# Substitutions in a minibinder against a Chloroflexota histidine phosphatase family protein

The target was a histidine phosphatase family protein from Chloroflexota.

Target sequence, possibly a single domain: MKNLLLMRHAKSSFKEGEMPDFERPLSKRGEKDAPRMGKLLKDKNLVPDLILSSTAVRASRTAELVAEKCGYKGEIVYIQSLYLGEPEAYLEALRDLKDEDDRLQTVLVIGHNPGLESLLQLLTDHLDCLPTSAIAYLKVPVRSWSALTPQIIAGLENLWRPRDLK

Starting minibinder: MKKSSINLIELLLKYYEELKEEYSDNPEKQLKVSNKLSSFEKKVEKLLKSKDLSDEEYIEEFSIGVNNLDDEFDDFFDELEDEDDDD

Folding the sequences together gives this model.
């Protein structure tokens, strides 16, 4: 049984002028919410063994803030195909994990809608939107990440939003 | 056209309509929701009237557009909740 944490990047500023979408930064609220979600993971004893993130600026910044606050000590693995990727890109990234000695029990993936919430729906039949900074906590019934398929049915244990925190 | 993007557009439309009903007794906020829904519908229409569905450039632009519409809804929803907290 593996723990999968799916997180939509934190709230982002809309660009002014000709800034490419890839470069859109977090908003002030996003900069505040991301560390709060990192603290949530620490408080829930869900500090990731590995963090995967889209390469987009808003996702990578979210990942940095979460990692710092939850006490994650590893390197963040950046994967370009997660930038506006479909569910298949997320599944491939997870299947490609080398989980020798079963050390990767908890993996956090930081990405984008619509692909990320479609992955959540695919694995759990959850039909609602995934808000910015939200973390969906899934229990995935596999012994190895390499066994992950689109047909696996995961349990949705929790879905946390910044507004749910005290 | 990607299925995940179409599903998200449909879900966002559902949420805008639900907000419009939620504020049926608050004309100021209901007007804000109605205006935002109208803007959303026009932007969706533009995205759907793009050129060739097999064009890789179009697919990327469509994905970015849908993602931006979702970010706009997320911001708008939070703005409405912040105003409710001030009441």
């Amino acid at each position: 049984m593996k723990n999968l944490l799916l997180m939509r990047h934190a709230k982002s500023s809309f660009k002014e002028g000709e800034m490419p979408d890839f470069e859109r930064p977090l908003s002030k609220r996003g900069e505040k919410d991301a560390p709060r979600m990192g603290k949530l993971l620490k408080d829930k004893n869900l500090v990731p063994d590995l963090i995967l993130s889209s390469t987009a600026v808003r996702a990578s910044r979210t990942a940095e803030l979460v990692a710092e606050k939850c006490g994650y000590k590893g390197e963040i693995v950046y994967i370009q195909s997660l930038y506006l990727g479909e569910p298949e890109a997320y599944l491939e990234a997870l299947r490609d994990l080398k989980d020798e000695d079963d050390r990767l029990q908890t993996v956090l993936v930081i990405g984008h809608n619509p692909g990320l919430e479609s992955l959540l729906q695919l694995l759990t039949d959850h039909l609602d939107c995934l808000p910015t900074s939200a973390i969906a906590y899934l229990k995935v019934p596999v012994r190895s990440w390499s066994a992950l398929t689109p047909q696996i049915i995961a349990g949705l244990e929790n879905l946390w939003r910044p507004r749910d925190l005290k | 056209m990607k299925k995940s993007s179409i599903n998200l557009i449909e879900l966002l439309l559902k949420y805008y309509e639900e907000l419009k009903e939620e504020y049926s007794d608050n004309p100021e906020k209901q007007l804000k929701v109605s205006n935002k829904l109208s803007s959303f519908e026009k932007k969706v229409e533009k995205l759907l009237k793009s050129k060739d569905l097999s064009d890789e450039e179009y697919i990327e632009e469509f994905s970015i557009g849908v993602n931006n519409l979702d970010d706009e809804f997320d911001d708008f929803f939070d703005e409405l909740e912040d105003e409710d907290d001030d009441d």

All structures and binding effects described here were predicted by computation, not measured.

## 1. Leu8Met + Leu11Arg

In the binder's first helix, Leu8 rested against target Pro114 and Leu11 against target Cys129. Replacing them was predicted to stabilize the complex, and both substitutions were carried forward. Met8 spread across target Asn113, Pro114 and Glu117, while Arg11 formed a salt bridge with Glu117 and hydrogen bonds to Ser118 and Gln121. Longer side chains probably suited this partly polar patch, though their contributions could not be separated.

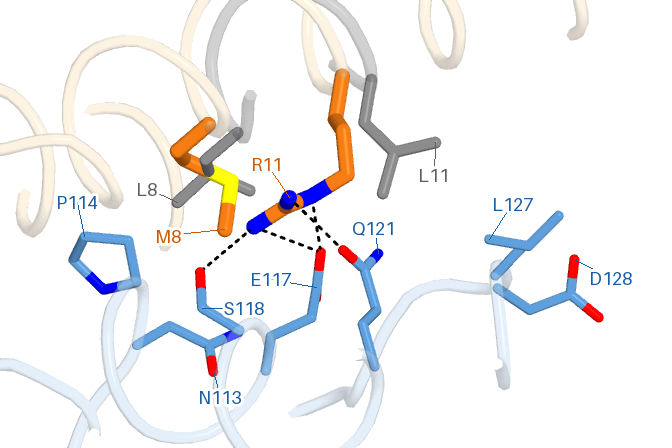
Leu8Met + Leu11Arg near target Pro114, Glu117, Ser118 and Gln121, with old side chains gray, new ones orange and target residues blue. In every panel, a dashed line is a polar contact in that particular model; the description keeps to bonds found in a majority of the models.

## 2. Asp70Ser + Asp71Asn + Asp82Gly

These third-helix aspartates paired with target arginines: Asp70 with Arg8, Asp71 with Arg8 and Arg24, and Asp82 with Arg29. The modelled interaction became much weaker than in the best design so far. Ser70 and Asn71 hydrogen-bonded to Arg8, and Gly82 made no lasting contact. Neutral residues apparently could not replace charge on this basic surface.

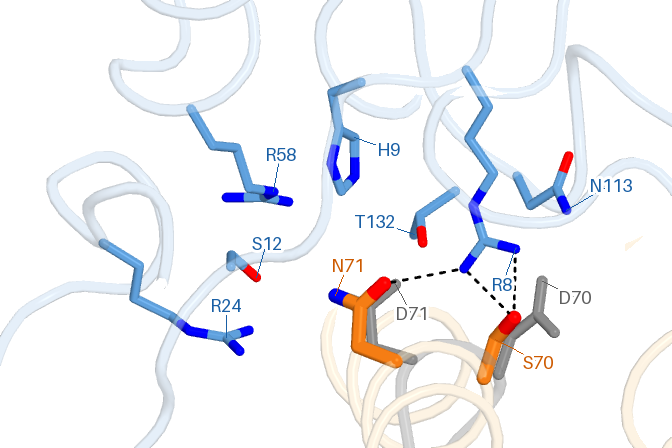
Asp70Ser + Asp71Asn beside target Arg8, Arg24 and Asn113.

## 3. Glu72Arg + Asp74Gly

Binder Glu72 lay against target Phe14, while Asp74 formed a salt bridge with target Lys11 and hydrogen-bonded to the backbone and side chain of Thr132. By the model, this design was far less likely to bind. Arg72 still met Phe14, but Gly74 only grazed Lys11. Lost polar contacts, glycine's flexibility and added positive charge may all have contributed.

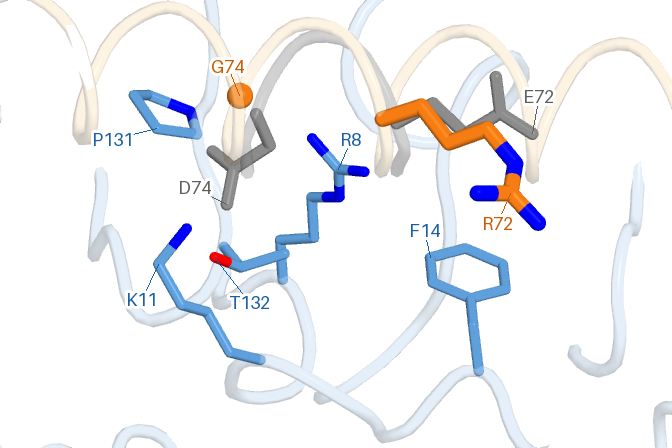
Glu72Arg + Asp74Gly near target Lys11, Phe14 and Thr132.

## 4. Ser63Asp + Asp74Asn

Binder Ser63 brushed target Leu84, and Asp74 held target Lys11 and Thr132. The pair was predicted to destabilize the complex greatly. Asp63 found no stable partner, and Asn74 merely leaned on target Pro131, suggesting that aspartate's shape without its charge was insufficient.

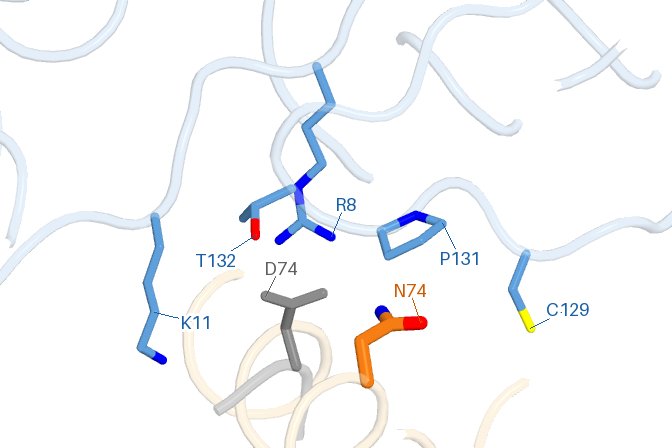
Asp74Asn beside target Lys11, Pro131 and Thr132.

## 5. Asp74Glu + Glu81Ala

Binder Asp74 paired with target Lys11, and Glu81 with target Arg163. The modelled interaction weakened sharply. Glu74 kept the bonds to target Thr132 but exchanged Lys11 for Arg8, while Ala81 lost Arg163. Either the longer acid or the missing one could have been responsible.

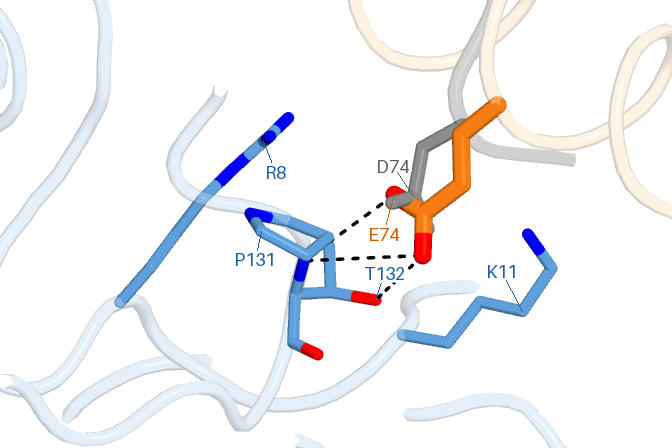
Asp74Glu among target Arg8, Lys11 and Thr132.

## 6. Asn67Trp + Asp70Leu + Asp71Tyr

Binder Asn67 hydrogen-bonded to target Arg58 and Asn113, and the aspartates between them engaged target Arg8 and Arg24. Binding became far less likely, by the model. The binder could not be placed reliably, leaving its contacts unknown. Bulky, uncharged residues plausibly fitted the arginine cluster poorly.

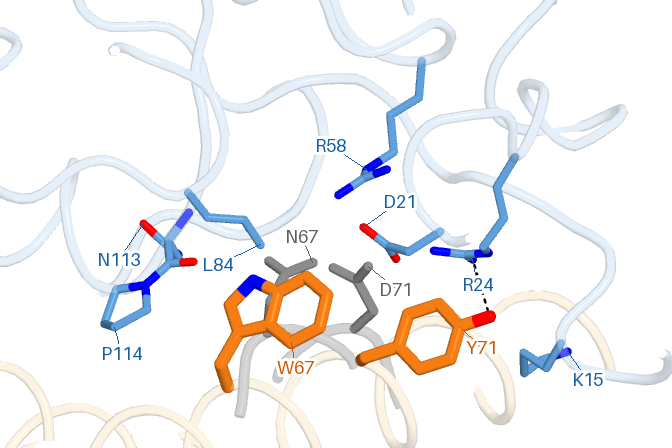
Asn67Trp + Asp71Tyr with target Arg24, Arg58, Leu84 and Asn113.

## 7. Ser63Leu + Asp71Val

Binder Ser63 skimmed target Leu84, while Asp71 bridged target Arg8 and Arg24. A large destabilization was predicted, and the binder's position was uncertain. Valine lacks charge and favors helices poorly, either of which might have mattered.

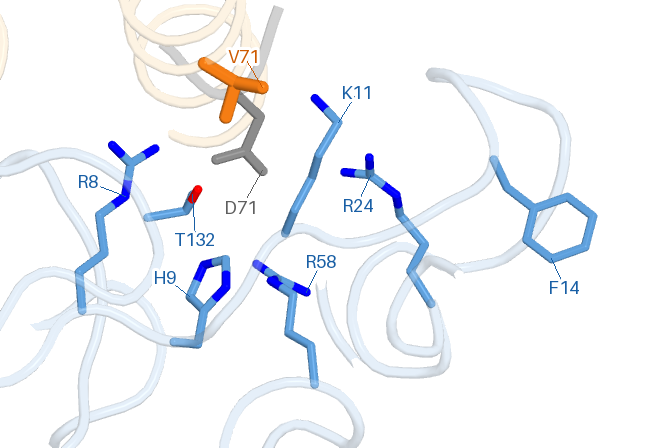
Asp71Val with target Arg8, Phe14 and Arg24.

## 8. Lys3Pro + Lys29Asn + Asn67Met

Binder Lys3 lightly touched target Glu86, Lys29 had no regular partner, and Asn67 contacted target Arg58, Leu84 and Asn113. The modelled interaction got stronger, and this became the best design so far, with all three substitutions retained. Met67 gave up the asparagine's hydrogen bonds and nestled against target Leu84 and His112, while contacts at binder positions 3 and 29 were unchanged. Nonpolar packing was a plausible cause, although Met67 was never tested alone.

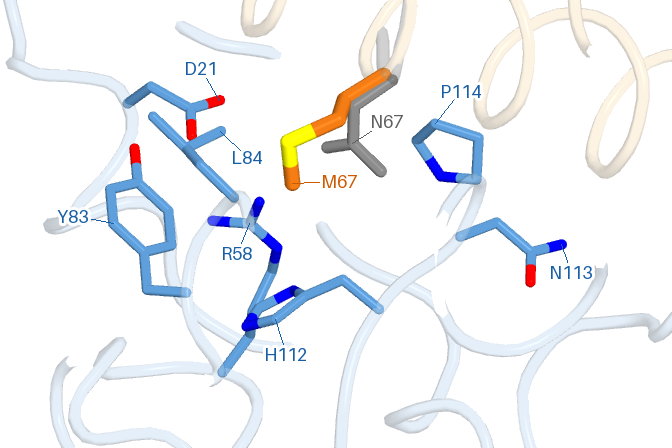
Asn67Met near target Arg58, Leu84, His112 and Asn113.

## 9. Glu41Met + Glu81Ala

Binder Glu41 made no persistent target contact, whereas Glu81 paired with target Arg163. Predicted stability was essentially unchanged, and the substitutions were not kept. Ala81 still touched Arg163 without the salt bridge. That bridge therefore seemed dispensable, pointing toward Asp74Glu as the liability in design 5.

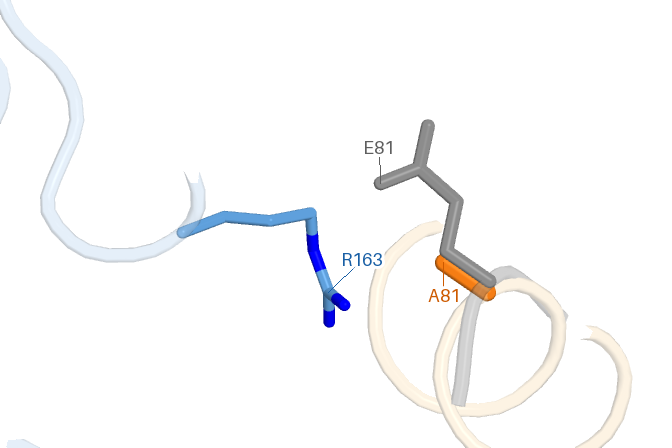
Glu81Ala beside target Arg163.

## 10. Ser5Asp + Ile64Glu + Met67Phe

Binder Ser5 grazed target Glu86 and Pro114, Ile64 lay on target Asp21 and Leu84, and Met67 on Leu84 and His112. These substitutions were predicted to destabilize the complex severely. Asp5 only brushed Pro114, and Glu64 hydrogen-bonded to target Tyr83 but brought negative charge beside Asp21. Phe67 spread onto target Tyr83, Asn113 and Pro114. Repulsion or crowding may have outweighed that broader packing.

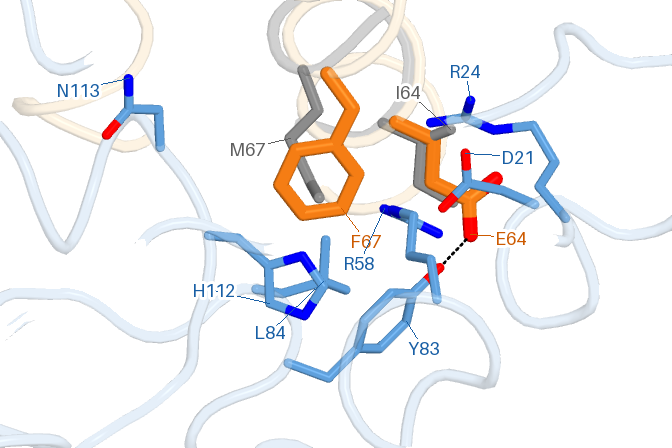
Ile64Glu + Met67Phe near target Asp21, Tyr83, Leu84 and His112.

## 11. Tyr15Met + Asp71Lys

Binder Tyr15 hydrogen-bonded to target Glu117 and the Cys129 backbone, and Asp71 paired with target Arg8 and Arg24. This design was less likely to bind, by the model. Met15 retained only packing against Cys129, while Lys71 reached the backbone of target Ser12 but sat near positively charged Arg24. Both the charge reversal and the lost hydrogen bonds could have hurt.

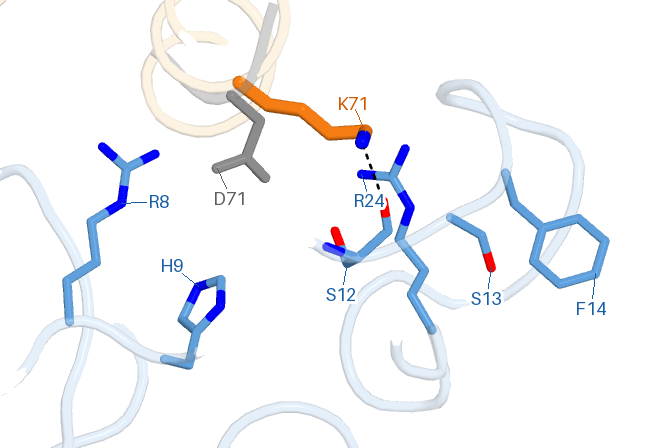
Asp71Lys among target Arg8, Ser12 and Arg24.

## 12. Asp55Lys + Glu72Asp + Asp74Glu

In the best design so far, Asp55 and Glu72 lacked steady target partners, while Asp74 held target Lys11 and Thr132. The modelled interaction got weaker. Asp72 gained a salt bridge to target Lys15, but Glu74 kept only Thr132. The new pairing apparently did not offset the other changes.

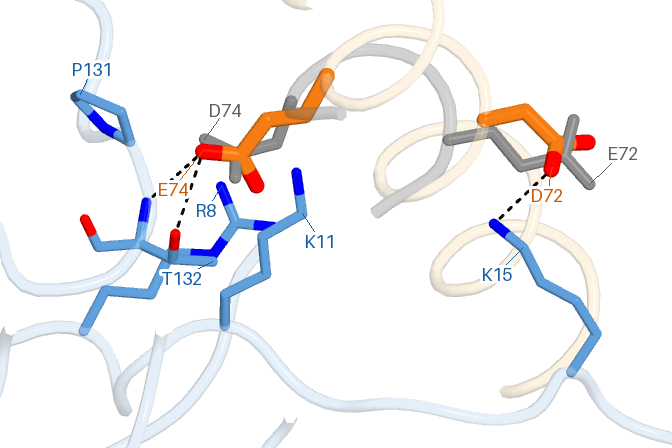
Glu72Asp + Asp74Glu near target Lys11, Lys15 and Thr132.

## 13. Tyr15Arg + Asn68Asp

Binder Tyr15 hydrogen-bonded to target Glu117 and Cys129, and Asn68 to target Arg24. The model made binding about as likely as before, so neither substitution was adopted. Arg15 formed a salt bridge with Glu117, as did Asp68 with Arg24. Losing the Cys129 hydrogen bond and placing an acid near target Asp21 may have cancelled the gains.

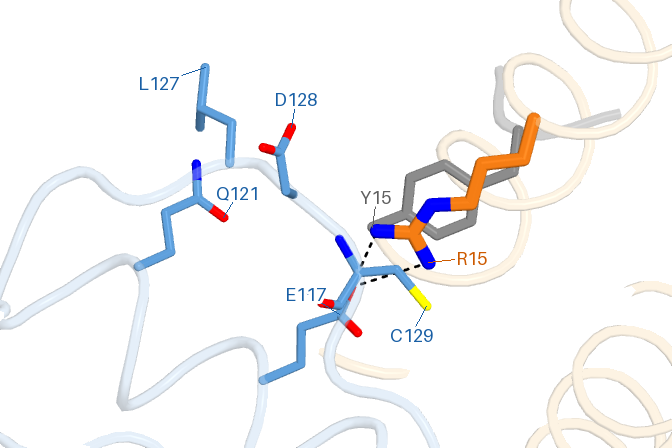
Tyr15Arg beside target Glu117 and Cys129.

## 14. Asp71Glu + Asp85Pro

Binder Asp71 bridged target Arg8 and Arg24, and Asp85 paired with target Arg163. The modelled interaction held roughly level, leaving the best design so far in place. Glu71 paired with target Arg24 and Arg58 and touched Phe14, while Pro85 disengaged. The arginine cluster seemed able to accommodate either acid at position 71.

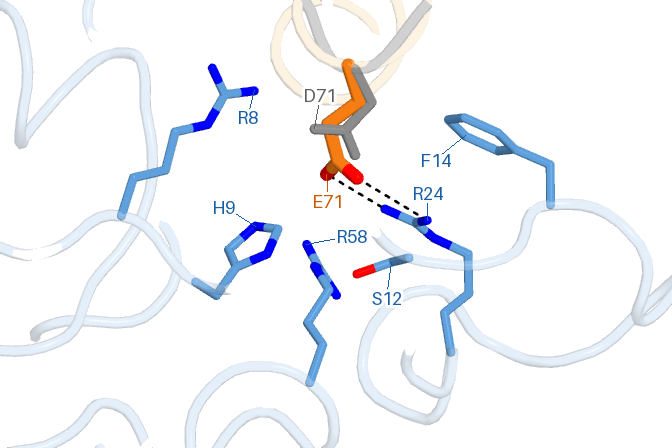
Asp71Glu among target Arg8, Phe14, Arg24 and Arg58.

## 15. Leu31Ala + Asp74Glu + Asp84Ala

Of these binder residues, only Asp74 consistently met the target, at Lys11 and Thr132. The combination was predicted to destabilize the complex. Glu74 contacted target Pro131 and Thr132 but lost Lys11. Its extra length may have shifted the binder, since Met8 and Arg11 in the first helix also lost contacts.

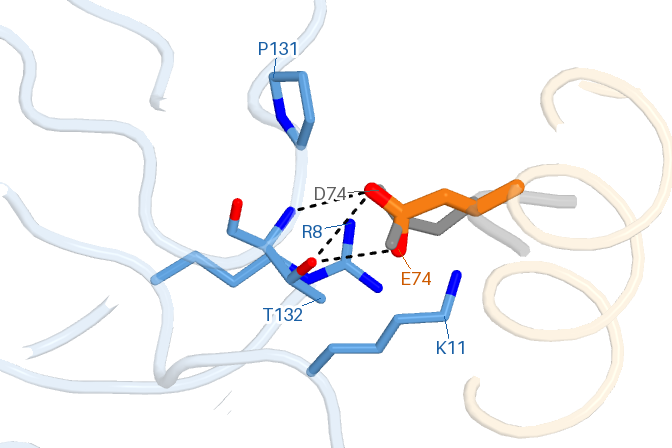
Asp74Glu near target Lys11, Pro131 and Thr132.

## 16. Tyr16Glu + Leu31Ala + Asp74Glu

Binder Tyr16 and Leu31 had no lasting target contacts, unlike Asp74 at target Lys11 and Thr132. The modelled interaction became much weaker. Glu74 kept both partners here, so its contacts did not explain the result. Binder Arg11 lost its hydrogen bonds to target Ser118 and Gln121, perhaps because replacing Tyr16 and Leu31 disturbed the binder's own packing.

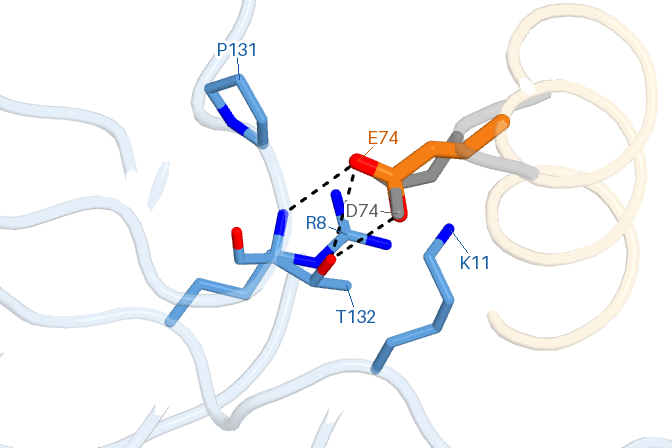
Asp74Glu with target Arg8, Lys11 and Thr132.

## 17. Asp70Ser + Phe73Pro + Asp82Glu

Binder Asp70 engaged target Arg8 and Asn113, Asp82 paired with target Arg29 and Arg163, and Phe73 had no steady target partner. By the model, binding was far less likely. No dependable arrangement of the complex emerged. Proline may have disrupted the third helix, compounding the loss of charge at position 70.

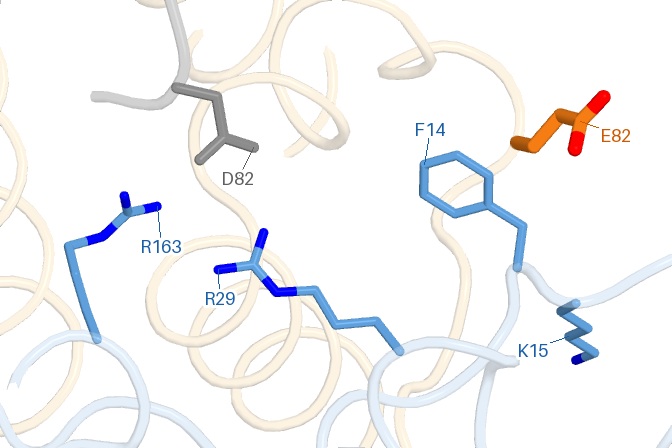
Asp82Glu, with the variant laid onto the earlier design's pose, near target Arg29 and Arg163.

## The final design and what the target favors

The best design overall was design 8, carrying Lys3Pro + Leu8Met + Leu11Arg + Lys29Asn + Asn67Met. It was predicted to form a more stable complex than the starting binder, with a confidently modelled interface.

Final sequence: MKPSSINMIERLLKYYEELKEEYSDNPENQLKVSNKLSSFEKKVEKLLKSKDLSDEEYIEEFSIGVMNLDDEFDDFFDELEDEDDDD

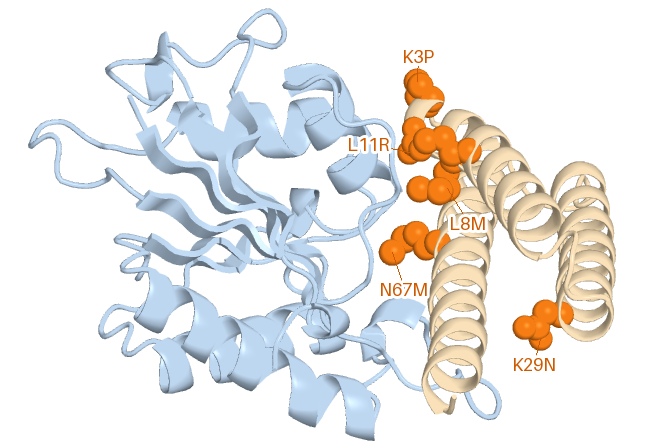
The final complex, with the target pale blue, the binder pale orange and side chains that differ from the start as orange spheres.

The predictions favored an acidic third helix facing the target's basic surface: binder Asp70 at target Arg8, an acid at position 71 near Arg24, and aspartate specifically at 74 against Lys11 and Thr132. Every design replacing Asp74 fared worse, although each also carried other substitutions. Binder Asp75, Asp78 and Asp82 extended the network across target Lys11, Arg29 and Arg163, while the acids at 81 and 85 appeared dispensable.

They also favored nonpolar Ile64 and Met67 against target Leu84, and Met8 over target Pro114. Alongside these, binder Arg11 and a hydrogen-bond donor at position 15 suited target Glu117. By the model, the things to avoid were neutral replacements at 70, 71 or 74, positive charge at 71, and probably an acid at 64 or proline within the contacting stretch of the third helix.